User: The target is the bacterial RNA-binding protein KhpA: MKEFIEYLVKQLVNKPDEVEVDETADNGSFAYKIKVANEDMGIVIGKEGKNIKSIRNLAKSKAIKENIRINIELLETSEVM
The starting nanobody is: EVQLVESGGGLVQPGRSLTLSCAASGFTLSGKYVGWYRQAPGKQRELVAAIVGSTPNYADSVKGRFTISRDNAKNSIYLQMNSLRPEDTALYYCAAFDNYSLKLYWGQGTQVTVSS

Modelled complex:
């Protein structure tokens, strides 16, 4: 799952080497936190959020086939937590 | 409850300037992807300017004329619009992205009309 999300994000951005996906276990599910370069944030989100919604939908479809629950977040460089 | 409230729109002559403001409540803008969209009659809503951290991004049609800024103390963003043209006439929306829900929140919009 982590590698799948990394692959999708890396295909969209100008700085693929700055893409990081962090996986954590969270109460019977998995949380995936996506970090990208600030200049790529708008690309990953896409017009009216369409790109990030598509990434989430593909990942959730894969999660159903793998019988896991997932959550996806998009980190910012200035976010604390 | 998340609210985004735009202000500063109006009727102006070509070549003049306007400053749009967007105040947020129920949502902290600091560190978020936030920006301005516009929609002209009969057209799709388009990105005008966005900012994440200190990195601004502009539509090609407004580069060099518009400046986006953020005031974290006032939980607000601004759009300085210089050298306005009739084609800038649109309803201007403030938008903010929530990194946890992956949703864009929208304001009601403020009308900018550039006409002689």
């Amino acid at each position: 799952m982590k590698e799948f999300i990394e692959y999708l994000v890396k295909q969209l951005v100008n700085k693929p080497d700055e893409v990081e996906v962090d996986e954590t276990a969270d109460n019977g599910s998995f949380a995936y936190k996506i970090k990208v370069a600030n200049e790529d944030m708008g690309i990953v989100i896409g017009k009216e959020g369409k790109n990030i919604k598509s990434i989430r939908n593909l990942a959730k479809s894969k999660a159903i086939k793998e019988n896991i629950r997932i959550n996806i977040e998009l980190l910012e460089t200035s976010e604390v937590m | 409850e998340v609210q985004l409230v735009e202000s500063g729109g109006g009727l102006v002559q070509p070549g003049r300037s306007l400053t749009l403001s967007c105040a947020a409540s129920g949502f902290t803008l600091s560190g978020k992807y936030v920006g301005w969209y516009r929609q002209a009659p009969g057209k799709q809503r388009e990105l005008v300017a966005a900012i994440v951290g200190s990195t601004p991004n502009y539509a090609d049609s407004v580069k060099g004329r518009f400046t986006i800024s953020r005031d974290n103390a006032k939980n607000s963003i601004y759009l300085q619009m210089n050298s306005l043209r009739p084609e800038d006439t649109a309803l201007y929306y403030c938008a903010a992205f929530d990194n946890y829900s992956l949703k864009l929140y929208w304001g009601q919009g403020t009308q900018v009309t550039v006409s002689s």
Where does it sit?

Model: It covers a site formed by helices, a strand and loops. Structures and binding outcomes here are all predictions, with no measurements behind them. Numbering is sequential along each chain, not by antibody convention.

Binder Y33 in CDR1 rests on target M41, G42 and I45, while CDR2 meets target N38. CDR3 covers a hydrophobic patch and pairs with the backbone of target L74, and the framework reaches target K47 and E48.

User: Would a candidate with G31->V + G53->L beat the starting design?

Model: Probably not; it is predicted to fall far short. These CDR1 and CDR2 glycines only graze target E76 and N38, respectively. The candidate has no reliable placement, so contacts cannot explain the loss.

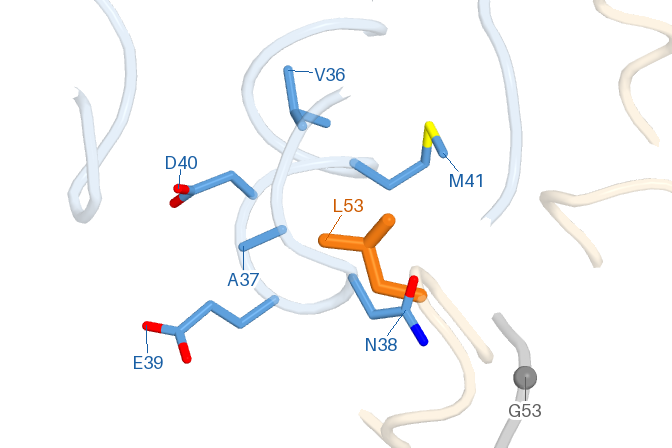
G53->L overlaid on the earlier pose near target N38 and M41, with old side chain gray, new orange and target blue. Throughout, dashed lines are the polar contacts of just the one model drawn; some don't hold up in repeat predictions, and the text doesn't count them.

User: Would T55->H + P56->I be a gain or a loss?

Model: A predicted gain, making this the running best. In CDR2, histidine keeps threonine's contact with target N38 and adds E39. Binder position 56 makes no lasting contact either way, though it could share the credit by shaping the loop.

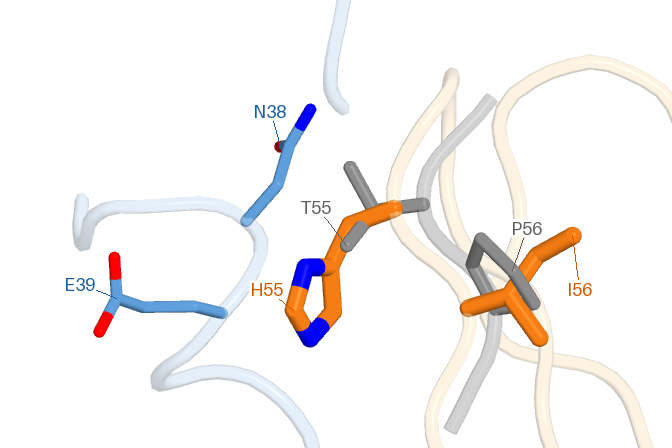
T55->H + P56->I with target N38 and E39.

User: With F97->L, would the binder hold more firmly?

Model: No, less firmly, as modelled. F97 in CDR3 touches target I45, I52 and L74, whereas leucine keeps only I45. Although binder L102 picks up target L74, the smaller side chain at 97 seems to underfill the patch.

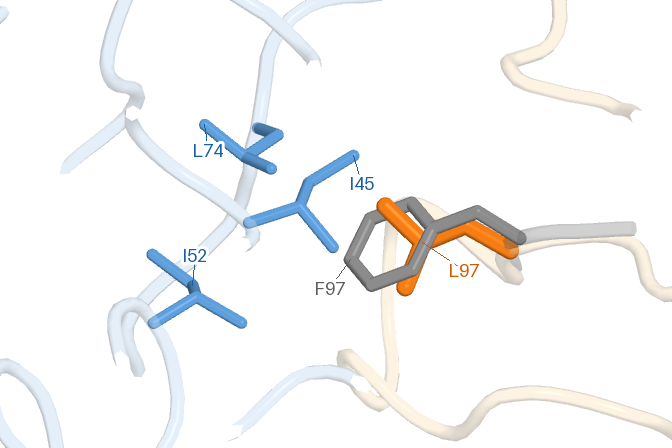
F97->L with target I45, I52 and L74.

User: Does G53->A + N99->F make it stick better?

Model: No, predicted binding is worse. Alanine still just brushes target N38, which binder V52 lets go. In CDR3, phenylalanine keeps the backbone pairing with target L74 and adds a contact with M41, but loses asparagine's side-chain hydrogen bond to the L74 backbone, a plausible cost.

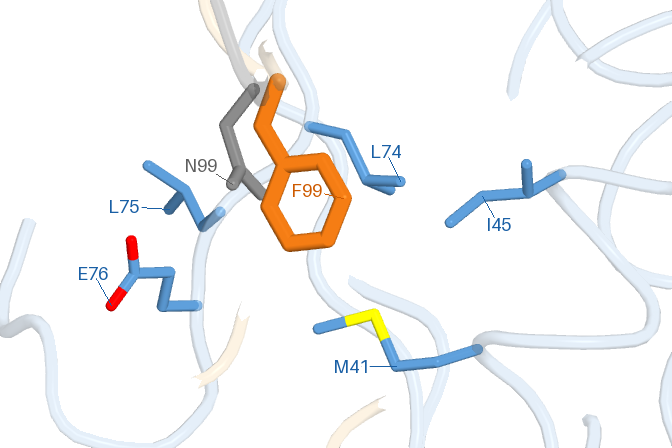
N99->F with target M41, L74 and E76.

User: Which direction does binding move with H55->K + L102->V?

Model: Sharply downward, in the prediction. Binder H55 contacts target N38 and E39, and L102 in CDR3 lies against target I52, R56, I72 and E73. No dependable complex emerges for the candidate, and neither replacement can be singled out.

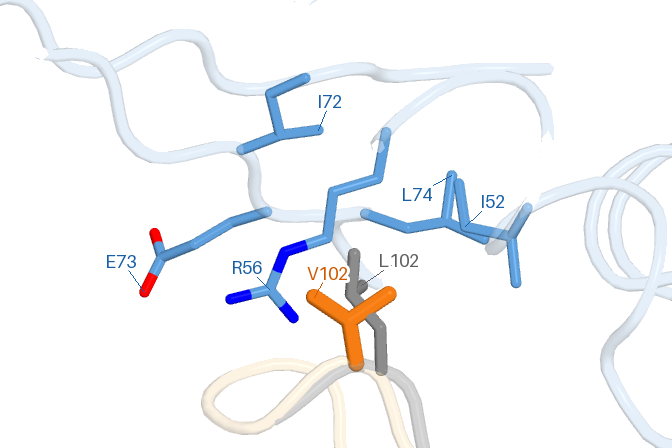
L102->V with target I52, R56 and I72.

User: Is K103->D an upgrade or a downgrade?

Model: A predicted upgrade, and it carries forward. This CDR3 lysine has no stable partner on the target, while aspartate forms a salt bridge with target K53, so complementary charge probably helps. Elsewhere, binder S54 gains hydrogen bonds to target E79 as binder R70 loses its salt bridge there.

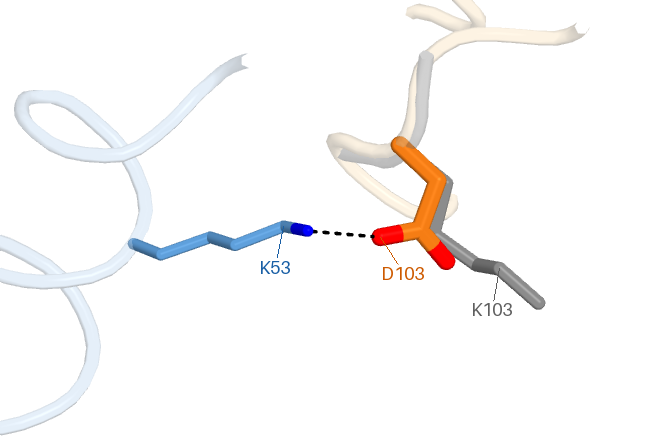
K103->D with target K53.

User: If built, would G31->R + Y33->N beat the running best?

Model: It is expected to fall far short, with no trustworthy pose. Binder G31 only skims target E76, but binder Y33 covers target M41, G42 and I45. Removing that ring may be the larger cost, though neither replacement appears alone.

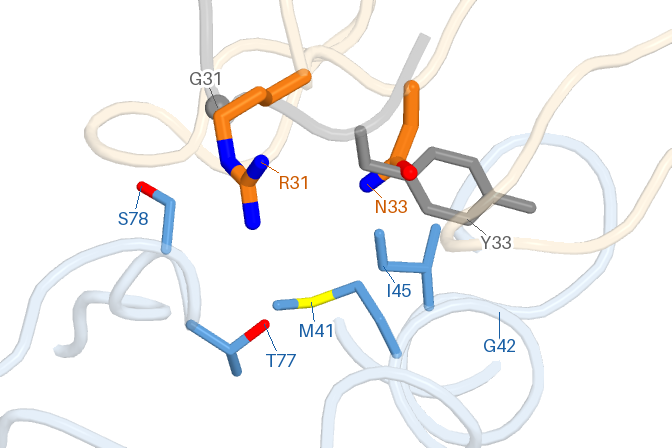
G31->R + Y33->N with target M41, G42, I45 and T77.

User: Is S54->G + S101->E a gain or a loss?

Model: A computed loss. Glycine in CDR2 gives up both of serine's hydrogen bonds to target E79 and merely grazes N38. CDR3 position 101 keeps its backbone bond to target R56, which points tentatively to the glycine.

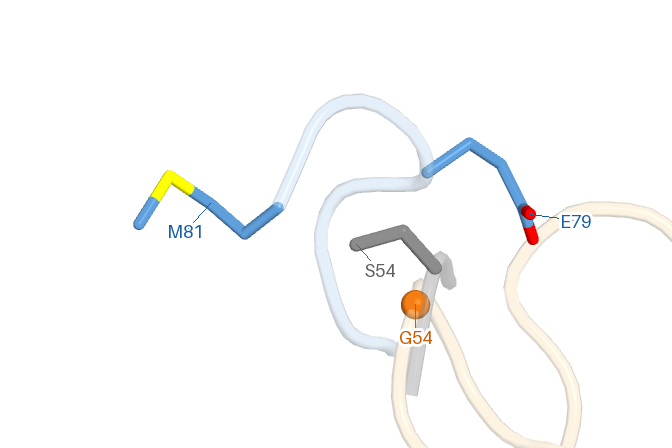
S54->G with target E79 and M81.

User: Would K32->R + F97->W give a firmer hold?

Model: No, a far weaker predicted hold. Arginine in CDR1 loses lysine's salt bridge with target E76. Tryptophan stays on the patch and bonds to target L74's backbone, but binder N99 loses both hydrogen bonds there, suggesting the larger ring displaces CDR3.

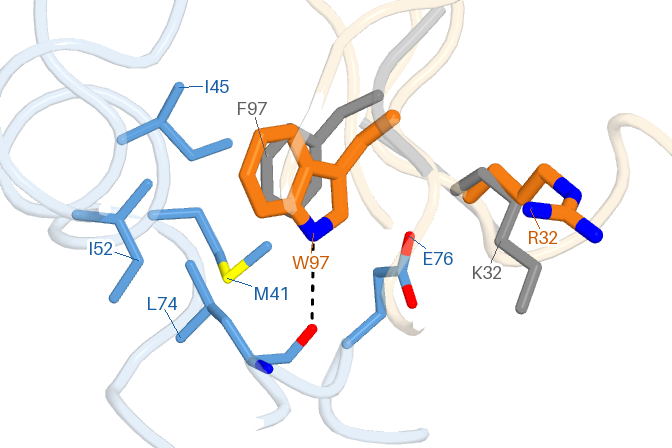
K32->R + F97->W with target I45, I52, L74 and E76.

User: Does N99->D + Y100->V improve binding?

Model: No, modelled binding is much worse. Aspartate retains the backbone pairing with target L74 but loses the side-chain bond there and brings negative charge near target E76, so repulsion is plausible. Next to it in CDR3, valine touches target E73 as tyrosine does.

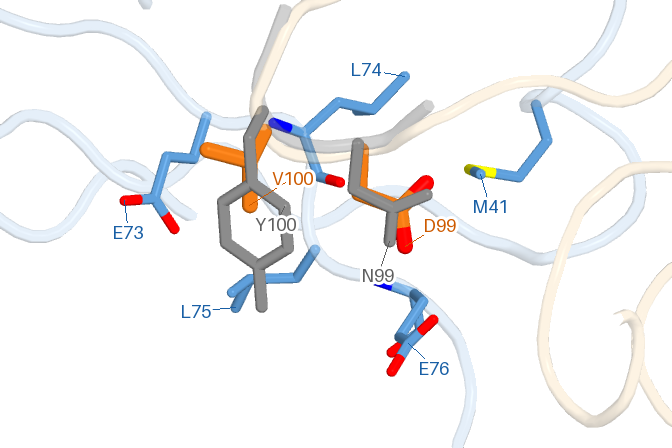
N99->D + Y100->V with target E73, L74 and E76.

User: Which way does binding move with S54->G + H55->T?

Model: Downward, by prediction. Threonine keeps histidine's contacts with target N38 and E39, but glycine again drops the bonds to target E79. Binder K32 also loses its salt bridge, and both polar losses may matter.

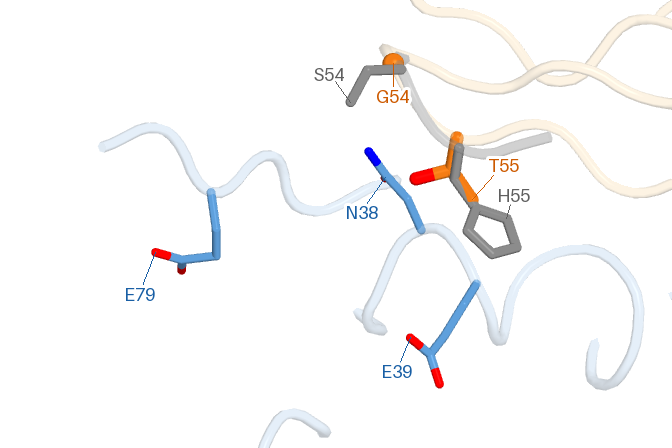
S54->G + H55->T with target N38, E39 and E79.

User: Is F97->W + Y100->F an upgrade or a downgrade?

Model: A large predicted downgrade. Phenylalanine at 100 preserves the contact with target E73, while tryptophan trades target M41 for G49. Despite new contacts elsewhere with target T77, binder N99 loses its backbone pairing, again suggesting crowding.

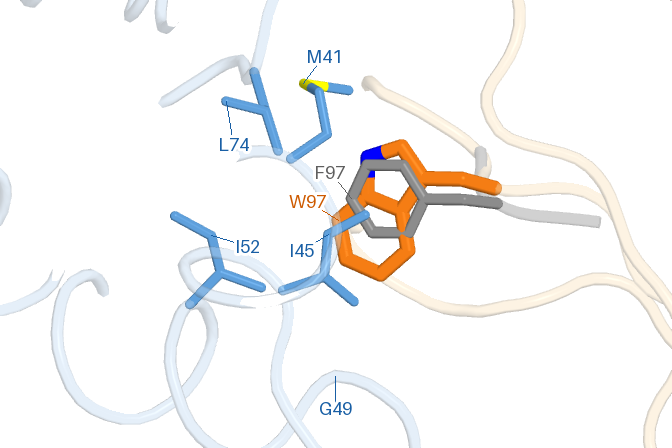
F97->W with target M41, I45, G49, I52 and L74.

User: Would S54->R beat the running best?

Model: Probably not; they are predicted to be about even, so serine stays. A salt bridge to target E79 replaces the hydrogen bonds, apparently a fair exchange.

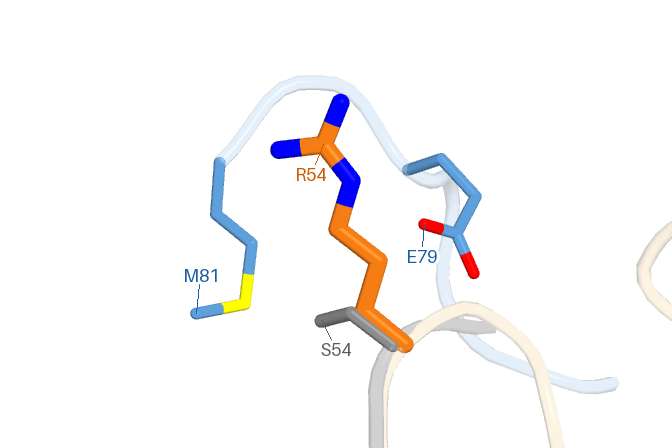
S54->R with target E79 and M81.

User: Would G53->K + N99->S be a gain or a loss?

Model: An expected loss. Lysine reaches target E76 and E79, but binder K32 loses its salt bridge. Serine keeps both bonds to target L74 yet, perhaps because it is shorter, misses L75 and E76.

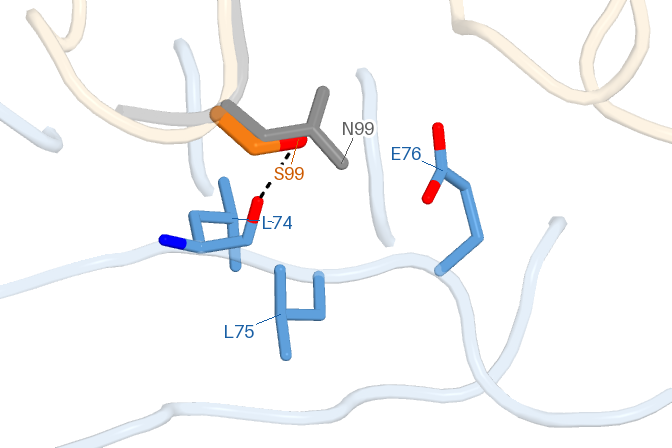
N99->S with target L74, L75 and E76.

User: With G53->P + F97->W, would the binder hold more firmly?

Model: No, it is predicted to hold far less firmly, and it has no reliable placement. In the running best, binder G53 skims target N38 and E79, and binder F97 covers target M41, I45, I52 and L74. Proline may strain CDR2 while tryptophan crowds the patch, but there are no new contacts to confirm either idea.

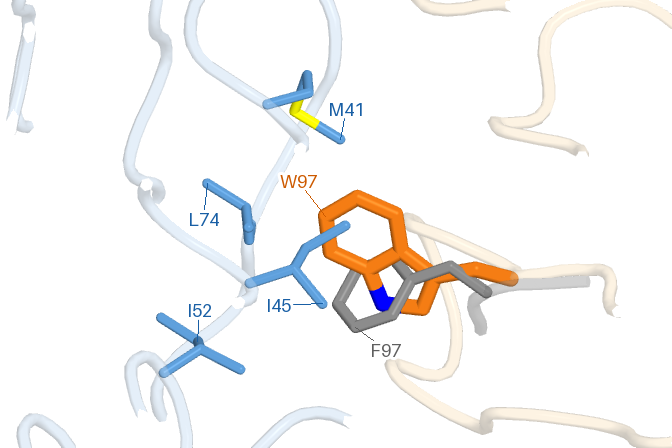
F97->W overlaid on the earlier pose near target M41, I45, I52 and L74.

User: Does V34->A + G53->Y make it stick better?

Model: Yes, as modelled, and this becomes the running best. Where glycine hardly reaches the target, tyrosine lies along target E76, T77, S78 and E79. That added surface likely helps, though CDR1 position 34, without lasting contact before or after, may contribute indirectly.

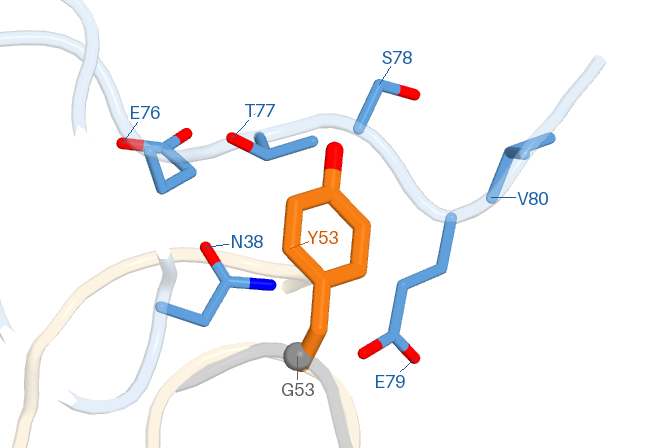
G53->Y with target E76, T77, S78 and E79.

User: Which direction does binding move with Y53->R + F97->N?

Model: Steeply downward, in the prediction, with no convincing pose. The candidate removes one ring that lies along the target's E76 to E79 loop and another that covers its hydrophobic patch, which polar asparagine probably suits poorly. Either replacement could contribute.

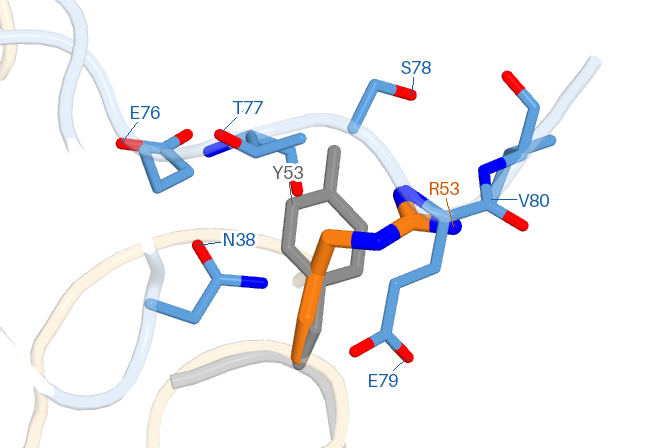
Y53->R overlaid on the earlier pose near target E76, T77, S78 and E79.

User: Which design is best overall?

Model: The one with V34->A + G53->Y + T55->H + P56->I + K103->D. Its interface is confidently modelled, and it is predicted to bind far better than the start: EVQLVESGGGLVQPGRSLTLSCAASGFTLSGKYAGWYRQAPGKQRELVAAIVYSHINYADSVKGRFTISRDNAKNSIYLQMNSLRPEDTALYYCAAFDNYSLDLYWGQGTQVTVSS

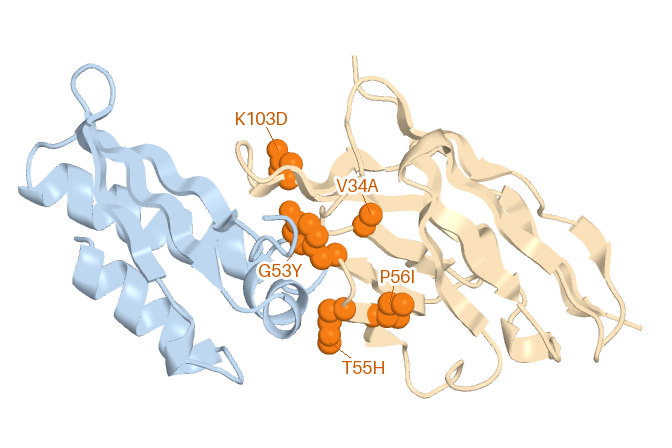
The final complex, with target pale blue, binder pale orange and changed side chains as orange spheres.

User: What does this target want from a binder?

Model: The predictions favor a hydrophobic center of binder Y33, F97 and L102, with neutral N99 hydrogen-bonded to the target strand. Around it, they favor binder K32 and D103 opposite complementary charges, Y53 along the target loop together with binder A34, serine or arginine at 54 facing target E79, and binder H55 together with I56. They disfavor shrinking or enlarging F97, and candidates that remove Y33's ring, put glycine at 54 or place negative charge at 99.